# Reading the interface of a minibinder for a LEA14-like protein

The target, a LEA14-like desiccation-related protein from Marinobacterium: MQIQLRAMVALMVLLMTGCAGIQPTQEAPTVDVIGVRLDPQSQGAVPRFLISLRVLNPNRQTLALEGVRYHLYLQNQRVLSGVSNNLPAIPGYEETTLEVGATPALFGSVRLLQELAGTPGLKALDYRVEVKLDSGGMSWPVNVEREGKLSLIP

The starting minibinder, 63 residues long: SSEEKKEILREAIEIARRLFRAVRRELRRKKRGKGGEDDEKAILIIIVYAITTLISAAIQLLN

The site is largely hydrophobic. Target strands supply Val36, Phe49, Leu74 and Tyr127, a target helix adds Leu113 and Ala117, and target Asp32, Arg54 and Arg146 bring charge. The binder lays two helices against this surface.

All structures and binding effects here are computed, not measured. Each variant is built on the baseline, the best design so far, and compared with it.

## Helix 2 and the target strands

What happens on changing aspartate 39 to glutamate, where the binder forms a salt bridge with target Arg146 but sits near the like charge of target Asp32? Predicted affinity rises, and Glu39 joins the baseline. Both charge interactions persist, while the residue now packs against target Asp32, Val33 and Arg146 and hydrogen-bonds to the Val33 backbone. The extra methylene probably supplies the reach.

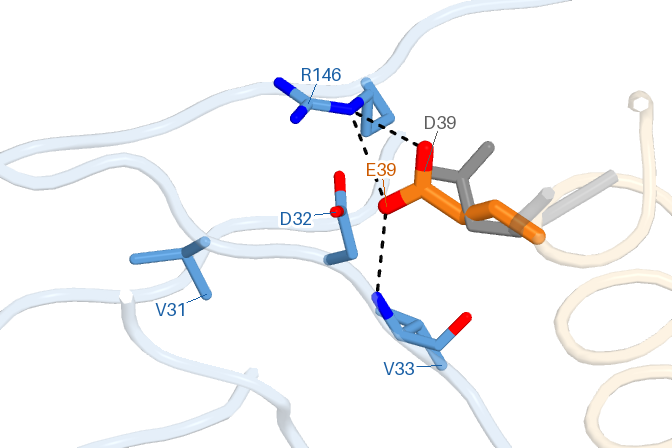
Aspartate 39 (gray) to glutamate (orange), with target Asp32, Val33 and Arg146 (blue). In every panel, a dashed line is a polar contact in that particular model; a bond that most other predictions lack is treated as absent in the text.

Can helix 2 take isoleucine 47 to methionine, leucine 54 to tryptophan and glutamine 60 to isoleucine? Ile47 meets target Leu72, Leu74 and Tyr127, Leu54 meets target Ser109, Leu112 and Leu113, and Gln60 grazes target Val46. The variant scores far below the baseline. No reliable placement emerges, so crowding by the bulky tryptophan is only a guess.

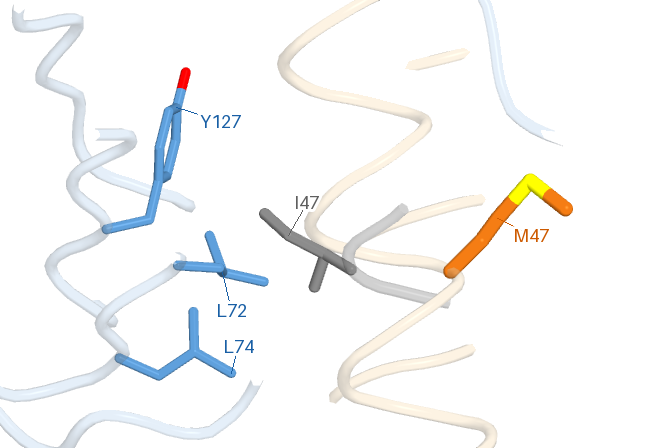
Isoleucine 47 to methionine, overlaid on the baseline pose beside target Leu72, Leu74 and Tyr127.

What about arginine 18 to isoleucine, leucine 44 to isoleucine and tyrosine 49 to phenylalanine? Arg18, on helix 1, hydrogen-bonds to the target backbone at Pro120 and Leu122. Leu44 brushes target Leu150, and Tyr49 rests on target Val36 and Phe49. Predicted affinity falls sharply. Phe49 keeps the tyrosine's partners, but neither isoleucine holds a contact, making the lost arginine hydrogen bonds a plausible cause.

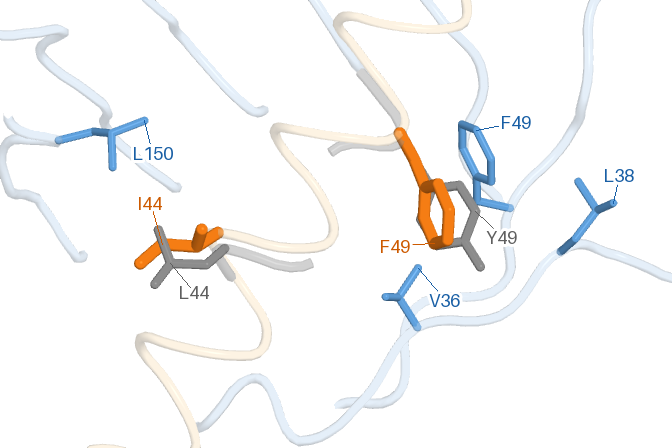
Tyrosine 49 to phenylalanine and leucine 44 to isoleucine, with target Val36, Phe49 and Leu150.

How does tyrosine 49 to methionine fare alone against target Val36 and Phe49? It comes out behind in the prediction. Methionine reaches both residues, so the contacts do not explain the loss.

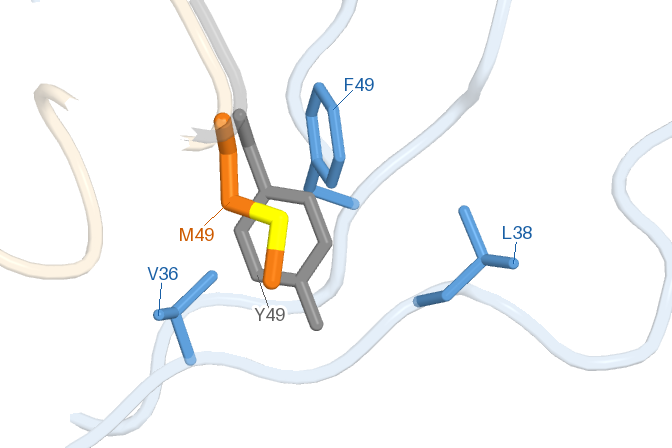
Tyrosine 49 to methionine, with target Val36, Leu38 and Phe49.

What follows from arginine 25 to histidine, glutamate 39 to arginine and alanine 58 to serine? Arg25 lies against target Pro154, Glu39 pairs with target Arg146, and Ala58 skims target Leu113. The set is predicted to impair binding severely. Ser58 stays marginal, His25 loses contact, and Arg39 faces a like charge in target Arg146. Binder Ile43, Ile46 and Ile47 also shed contacts. Trading a salt bridge for repulsion likely contributes.

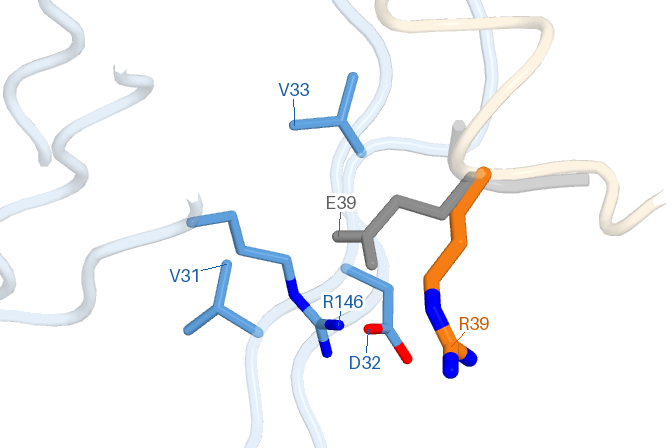
Glutamate 39 to arginine, with target Asp32, Val33 and Arg146.

Does tyrosine 49 to isoleucine suit target Val36 and Phe49? This variant scores far below the baseline. The local partners remain, but Ile43 loses target Val33, and Ile47 loses target Leu72 and Leu74. Branching close to the backbone may disturb how the helix sits.

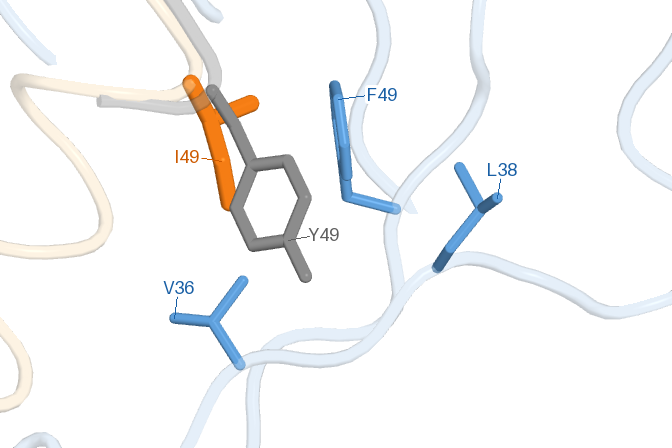
Tyrosine 49 to isoleucine, with target Val36, Leu38 and Phe49.

## Contacts along both binder helices

Does charge matter on helix 1 if we change glutamate 11 to lysine, just within reach of target Ala117? Predicted affinity is essentially unchanged, and the baseline stands. Lysine makes the same faint contact, suggesting that charge matters little here. Elsewhere, Tyr49 picks up target Arg37.

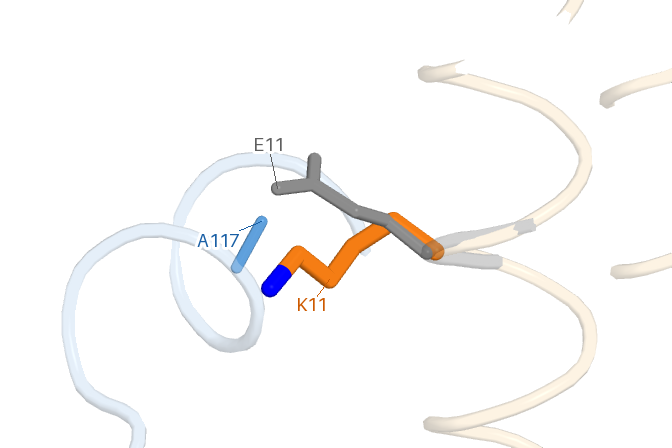
Glutamate 11 to lysine, beside target Ala117.

What do isoleucine 46 to methionine, serine 56 to glutamine and leucine 61 to tyrosine do together? Ile46 sits among target Val36, Ile51 and Tyr70, Ser56 grazes target Ala45, and Leu61 meets target Val110. They are expected to reduce affinity. Met46 adds target Val33 and Gln56 reaches target Pro47, but Tyr61 disengages and Ile43 and Ile47 lose some packing. The new contacts apparently fail to repay those losses.

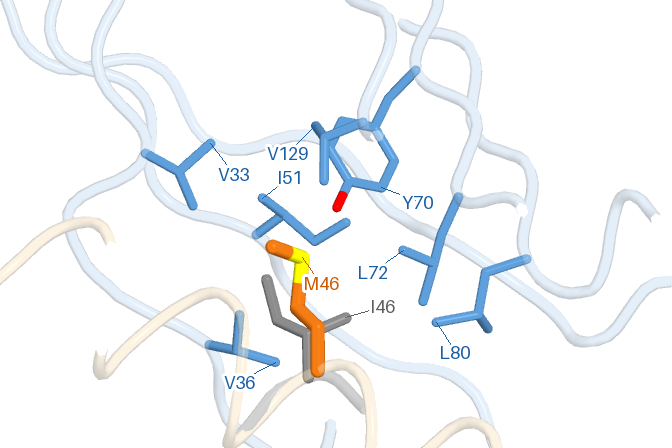
Isoleucine 46 to methionine, with target Val33, Val36, Ile51 and Tyr70.

And leucine 19 to valine, aspartate 38 to glutamate and alanine 57 to glycine? Leu19 leans on target Leu116, Asp38 has no lasting partner, and Ala57 brushes target Leu106. The variant comes out ahead in the prediction, and all three substitutions enter the baseline. Val19 now meets target Leu125 and Leu152, while Gly57 holds no contact. Glu38 lies against target Ile34 and forms a salt bridge with target Arg54. Helix 1 also trades several contacts, with Arg25 gaining a hydrogen bond to the backbone of target Ile153. The bridge or the repacking could be responsible, but neither is isolated.

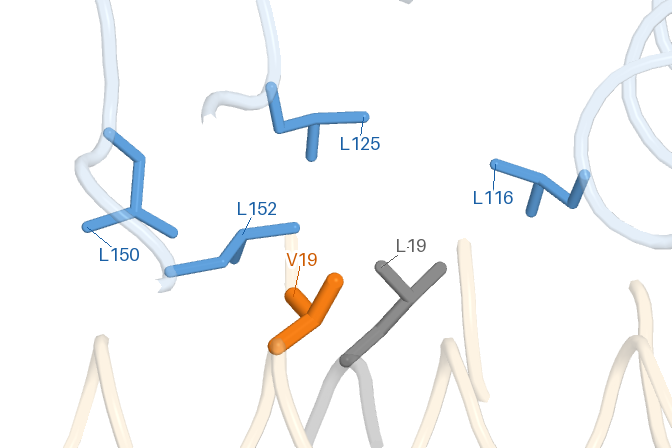
Leucine 19 to valine, with target Leu116, Leu125, Leu150 and Leu152.

How do the strands receive isoleucine 46 to glutamate, tyrosine 49 to methionine and isoleucine 51 to leucine? Ile46 contacts target Val36 and Ile51, Tyr49 covers target Val36, Arg37 and Phe49, and the binder's Ile51 meets target Leu74. Predicted affinity falls steeply. Met49 and Leu51 keep those partners, while Glu46 loses target Ile51 and hydrogen-bonds to target Tyr70. Burying a charge probably costs more than that bond returns.

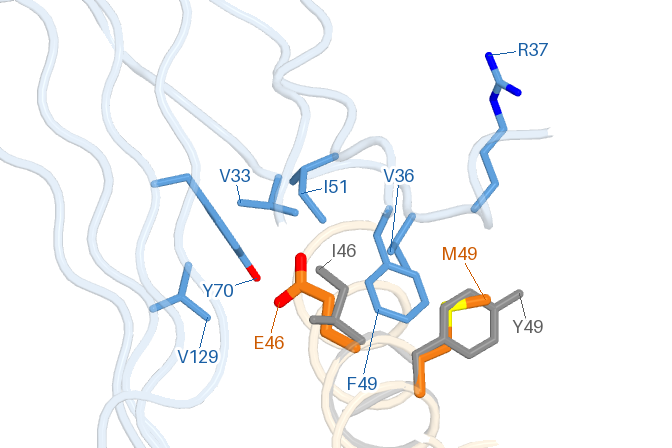
Isoleucine 46 to glutamate and tyrosine 49 to methionine, with target Val36, Phe49, Ile51 and Tyr70.

What if we trim threonine 53 to alanine, where it touches target Pro47 and Pro104? The variant scores level with the baseline and is not kept. Alanine loses those contacts and the binder adopts a different pose, which may compensate.

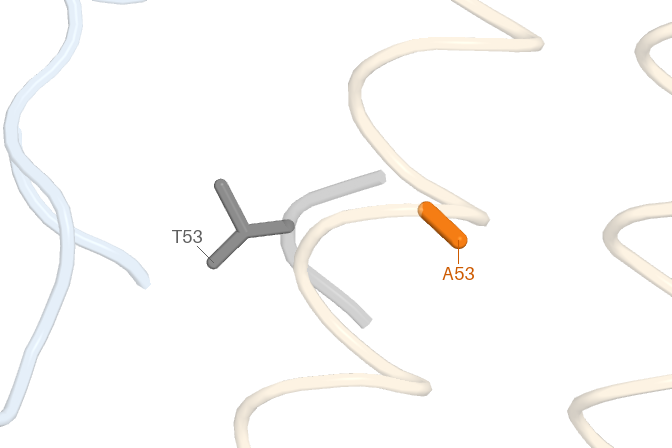
Threonine 53 to alanine, with the baseline binder overlaid on the new pose.

What comes of glutamate 38 to aspartate, glutamate 39 to aspartate and tyrosine 49 to glycine? The glutamates pair with target Arg54 and Arg146, and the tyrosine covers target Val36, Arg37 and Phe49. The combination is predicted to impair binding greatly. Asp38 loses its bridge, Asp39 keeps its own but loses packing and the backbone hydrogen bond, and Gly49 scarcely reaches target Phe49. Shorter reach may hurt at all three positions.

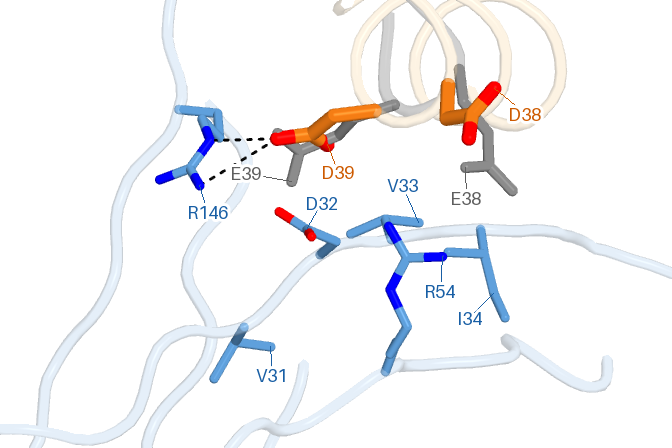
Glutamates 38 and 39 to aspartate, with target Val33, Ile34, Arg54 and Arg146.

## The target helix and neighboring strands

Where do alanine 12 to glutamate, arginine 25 to methionine and leucine 54 to valine lead? Ala12 skims target Leu113 and Ala117, Arg25 bonds to the target backbone at Ser151 and Ile153, and Leu54 rests on target Ser109, Leu112 and Leu113. The variant comes out far behind in the prediction. Its placement is too uncertain to read contacts from, though methionine cannot donate hydrogen bonds as arginine does.

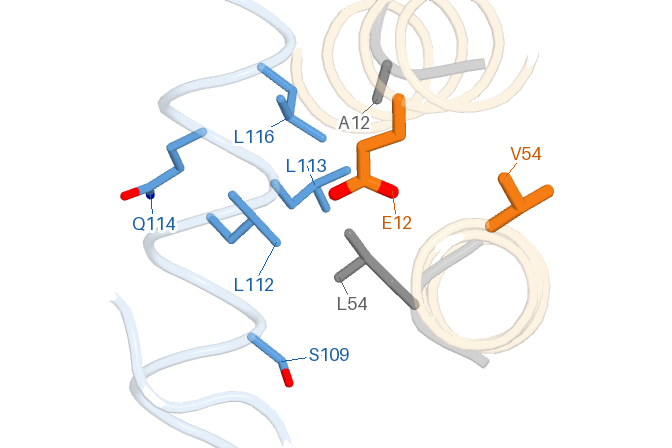
Leucine 54 to valine and alanine 12 to glutamate, overlaid on the baseline pose near target Ser109, Leu112 and Leu113.

What does added bulk do, with valine 23 to phenylalanine, leucine 44 to tryptophan and alanine 58 to methionine? Val23 and Leu44 lightly touch target Leu150, and Ala58 sits against target Leu113. A large fall in affinity is predicted. Trp44 settles onto target Leu150, but Phe23 and Met58 find no stable partner, and Ile15 and Ile43 lose contacts. The larger side chains may unseat the helices.

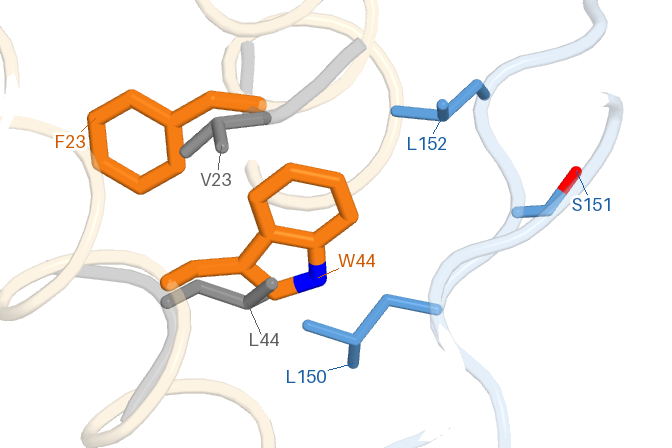
Leucine 44 to tryptophan and valine 23 to phenylalanine near target Leu150, with the baseline binder overlaid on the new pose.

How does tyrosine 49 to methionine behave on the present baseline, where the ring meets target Val36, Arg37 and Phe49? Predicted affinity holds about steady, and tyrosine stays. Methionine keeps target Val36 and Phe49 but loses Arg37. Since it scores below the earlier baseline, its cost seems to depend on the surrounding sequence.

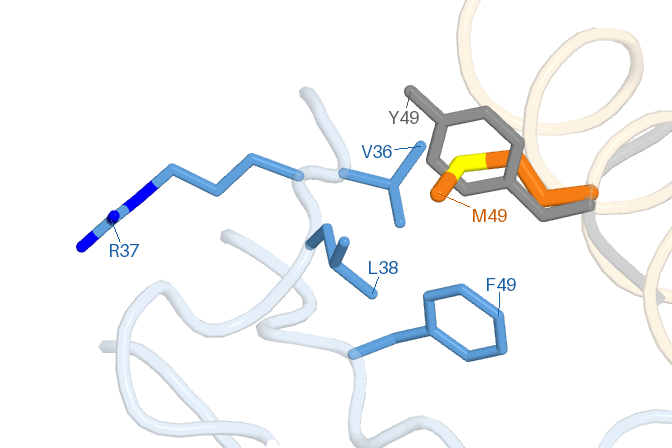
Tyrosine 49 to methionine, with target Val36, Arg37 and Phe49.

What does alanine 12 to glutamate do alone, at the fringe of target Leu113 and Ala117? It is expected to reduce affinity. Glu12 finds no lasting partner and the pose shifts, taking Ile8 and Glu11 off target Ala117 and Ile15 off target Pro120. A larger, charged residue probably fits poorly beside this nonpolar patch.

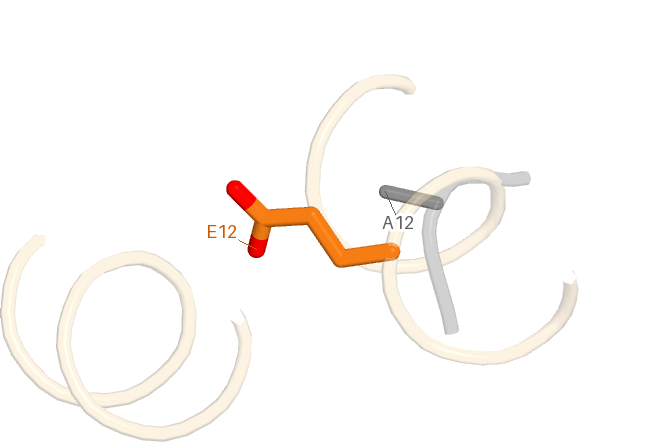
Alanine 12 to glutamate, with the baseline binder overlaid on the new pose.

What about removing a charge against target Ala117, with glutamate 11 to glutamine? The prediction hardly moves, and the baseline is retained. Glutamine keeps the contact, which apparently needs no charge.

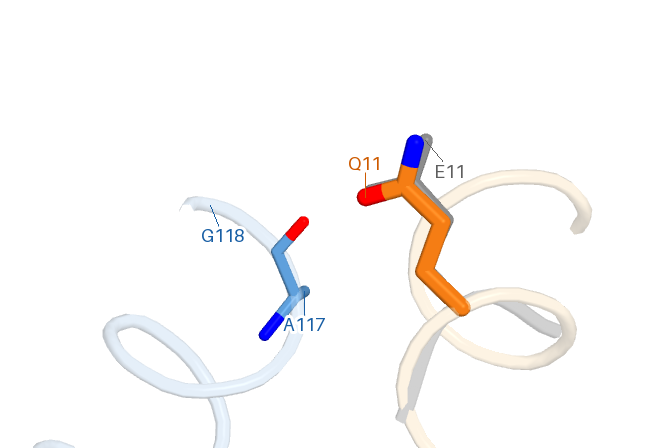
Glutamate 11 to glutamine, with target Ala117 and Gly118.

And shortening glutamate 11 to aspartate, against the same target alanine? The two designs score about alike, so glutamate remains. Aspartate still reaches target Ala117, suggesting some freedom in length too.

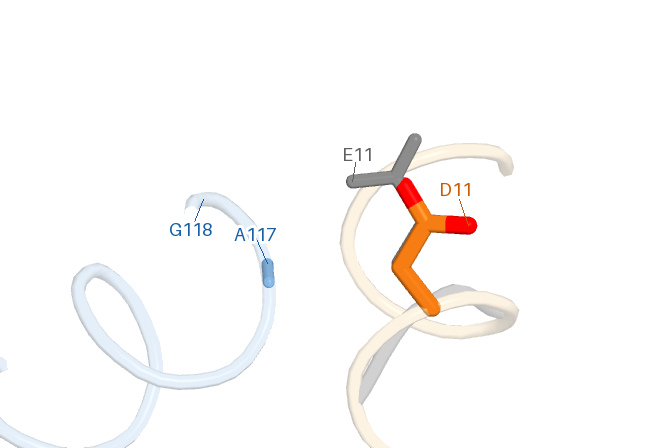
Glutamate 11 to aspartate, with target Ala117 and Gly118.

How does helix 2 respond to isoleucine 45 to valine, isoleucine 47 to threonine and leucine 54 to alanine? Ile45 meets target Val36, Ile47 meets target Leu74 and Tyr127, and Leu54 meets target Ser109, Leu112 and Leu113. The variant scores far below the baseline. Val45 keeps its partner, but Thr47 loses target Tyr127, Ala54 loses target Leu112, and helix 1 contacts rearrange. The smaller side chains likely leave the hydrophobic interface underfilled.

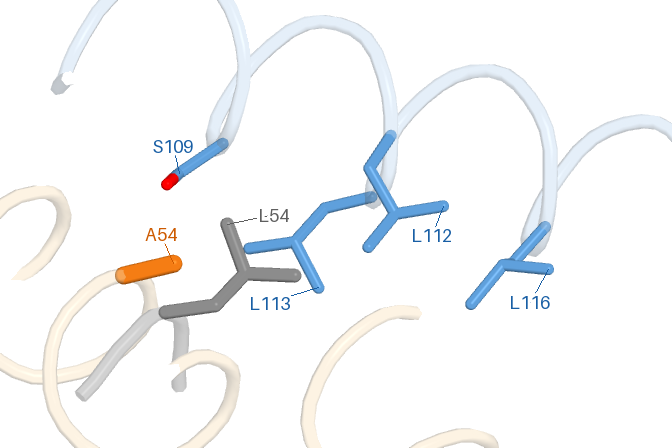
Leucine 54 to alanine, with target Ser109, Leu112, Leu113 and Leu116.

## The whole interface

The best design: SSEEKKEILREAIEIARRVFRAVRRELRRKKRGKGGEEEEKAILIIIVYAITTLISGAIQLLN

It carries leucine 19 to valine, aspartates 38 and 39 to glutamate, and alanine 57 to glycine. It scores far above the starting design, and its interface is predicted with confidence.

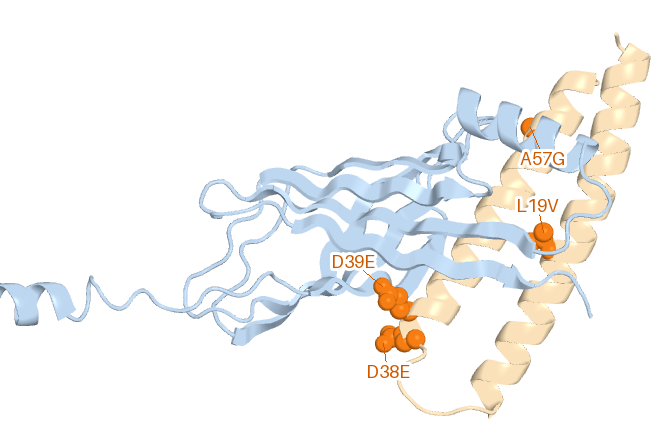
The final complex, with the target pale blue, the binder pale orange and the substituted side chains as orange spheres.

What does this target want from a binder? The predictions favor a hydrophobic face on helix 2, with Ile43, Ile46 and Ile47 on the target strands and Leu54 on the target helix. Tyrosine suits binder position 49, where methionine is tolerated in one background and isoleucine fares badly.

They also favor polar side chains with reach. Glutamate at 39, facing target Arg146, is the one gain shown by a single substitution, while Glu38 and Val19 are supported only as part of a group. Binder Arg18 and Arg25 hydrogen-bond to the target backbone and look worth keeping, although neither is replaced alone. Position 11 is permissive, and position 12 prefers alanine to glutamate.

The predictions disfavor combinations that put a charge at 46, set a positive residue against target Arg146, shrink the central hydrophobic side chains or add bulk around them. A new contact seems to help only when the rest of the interface stays well seated.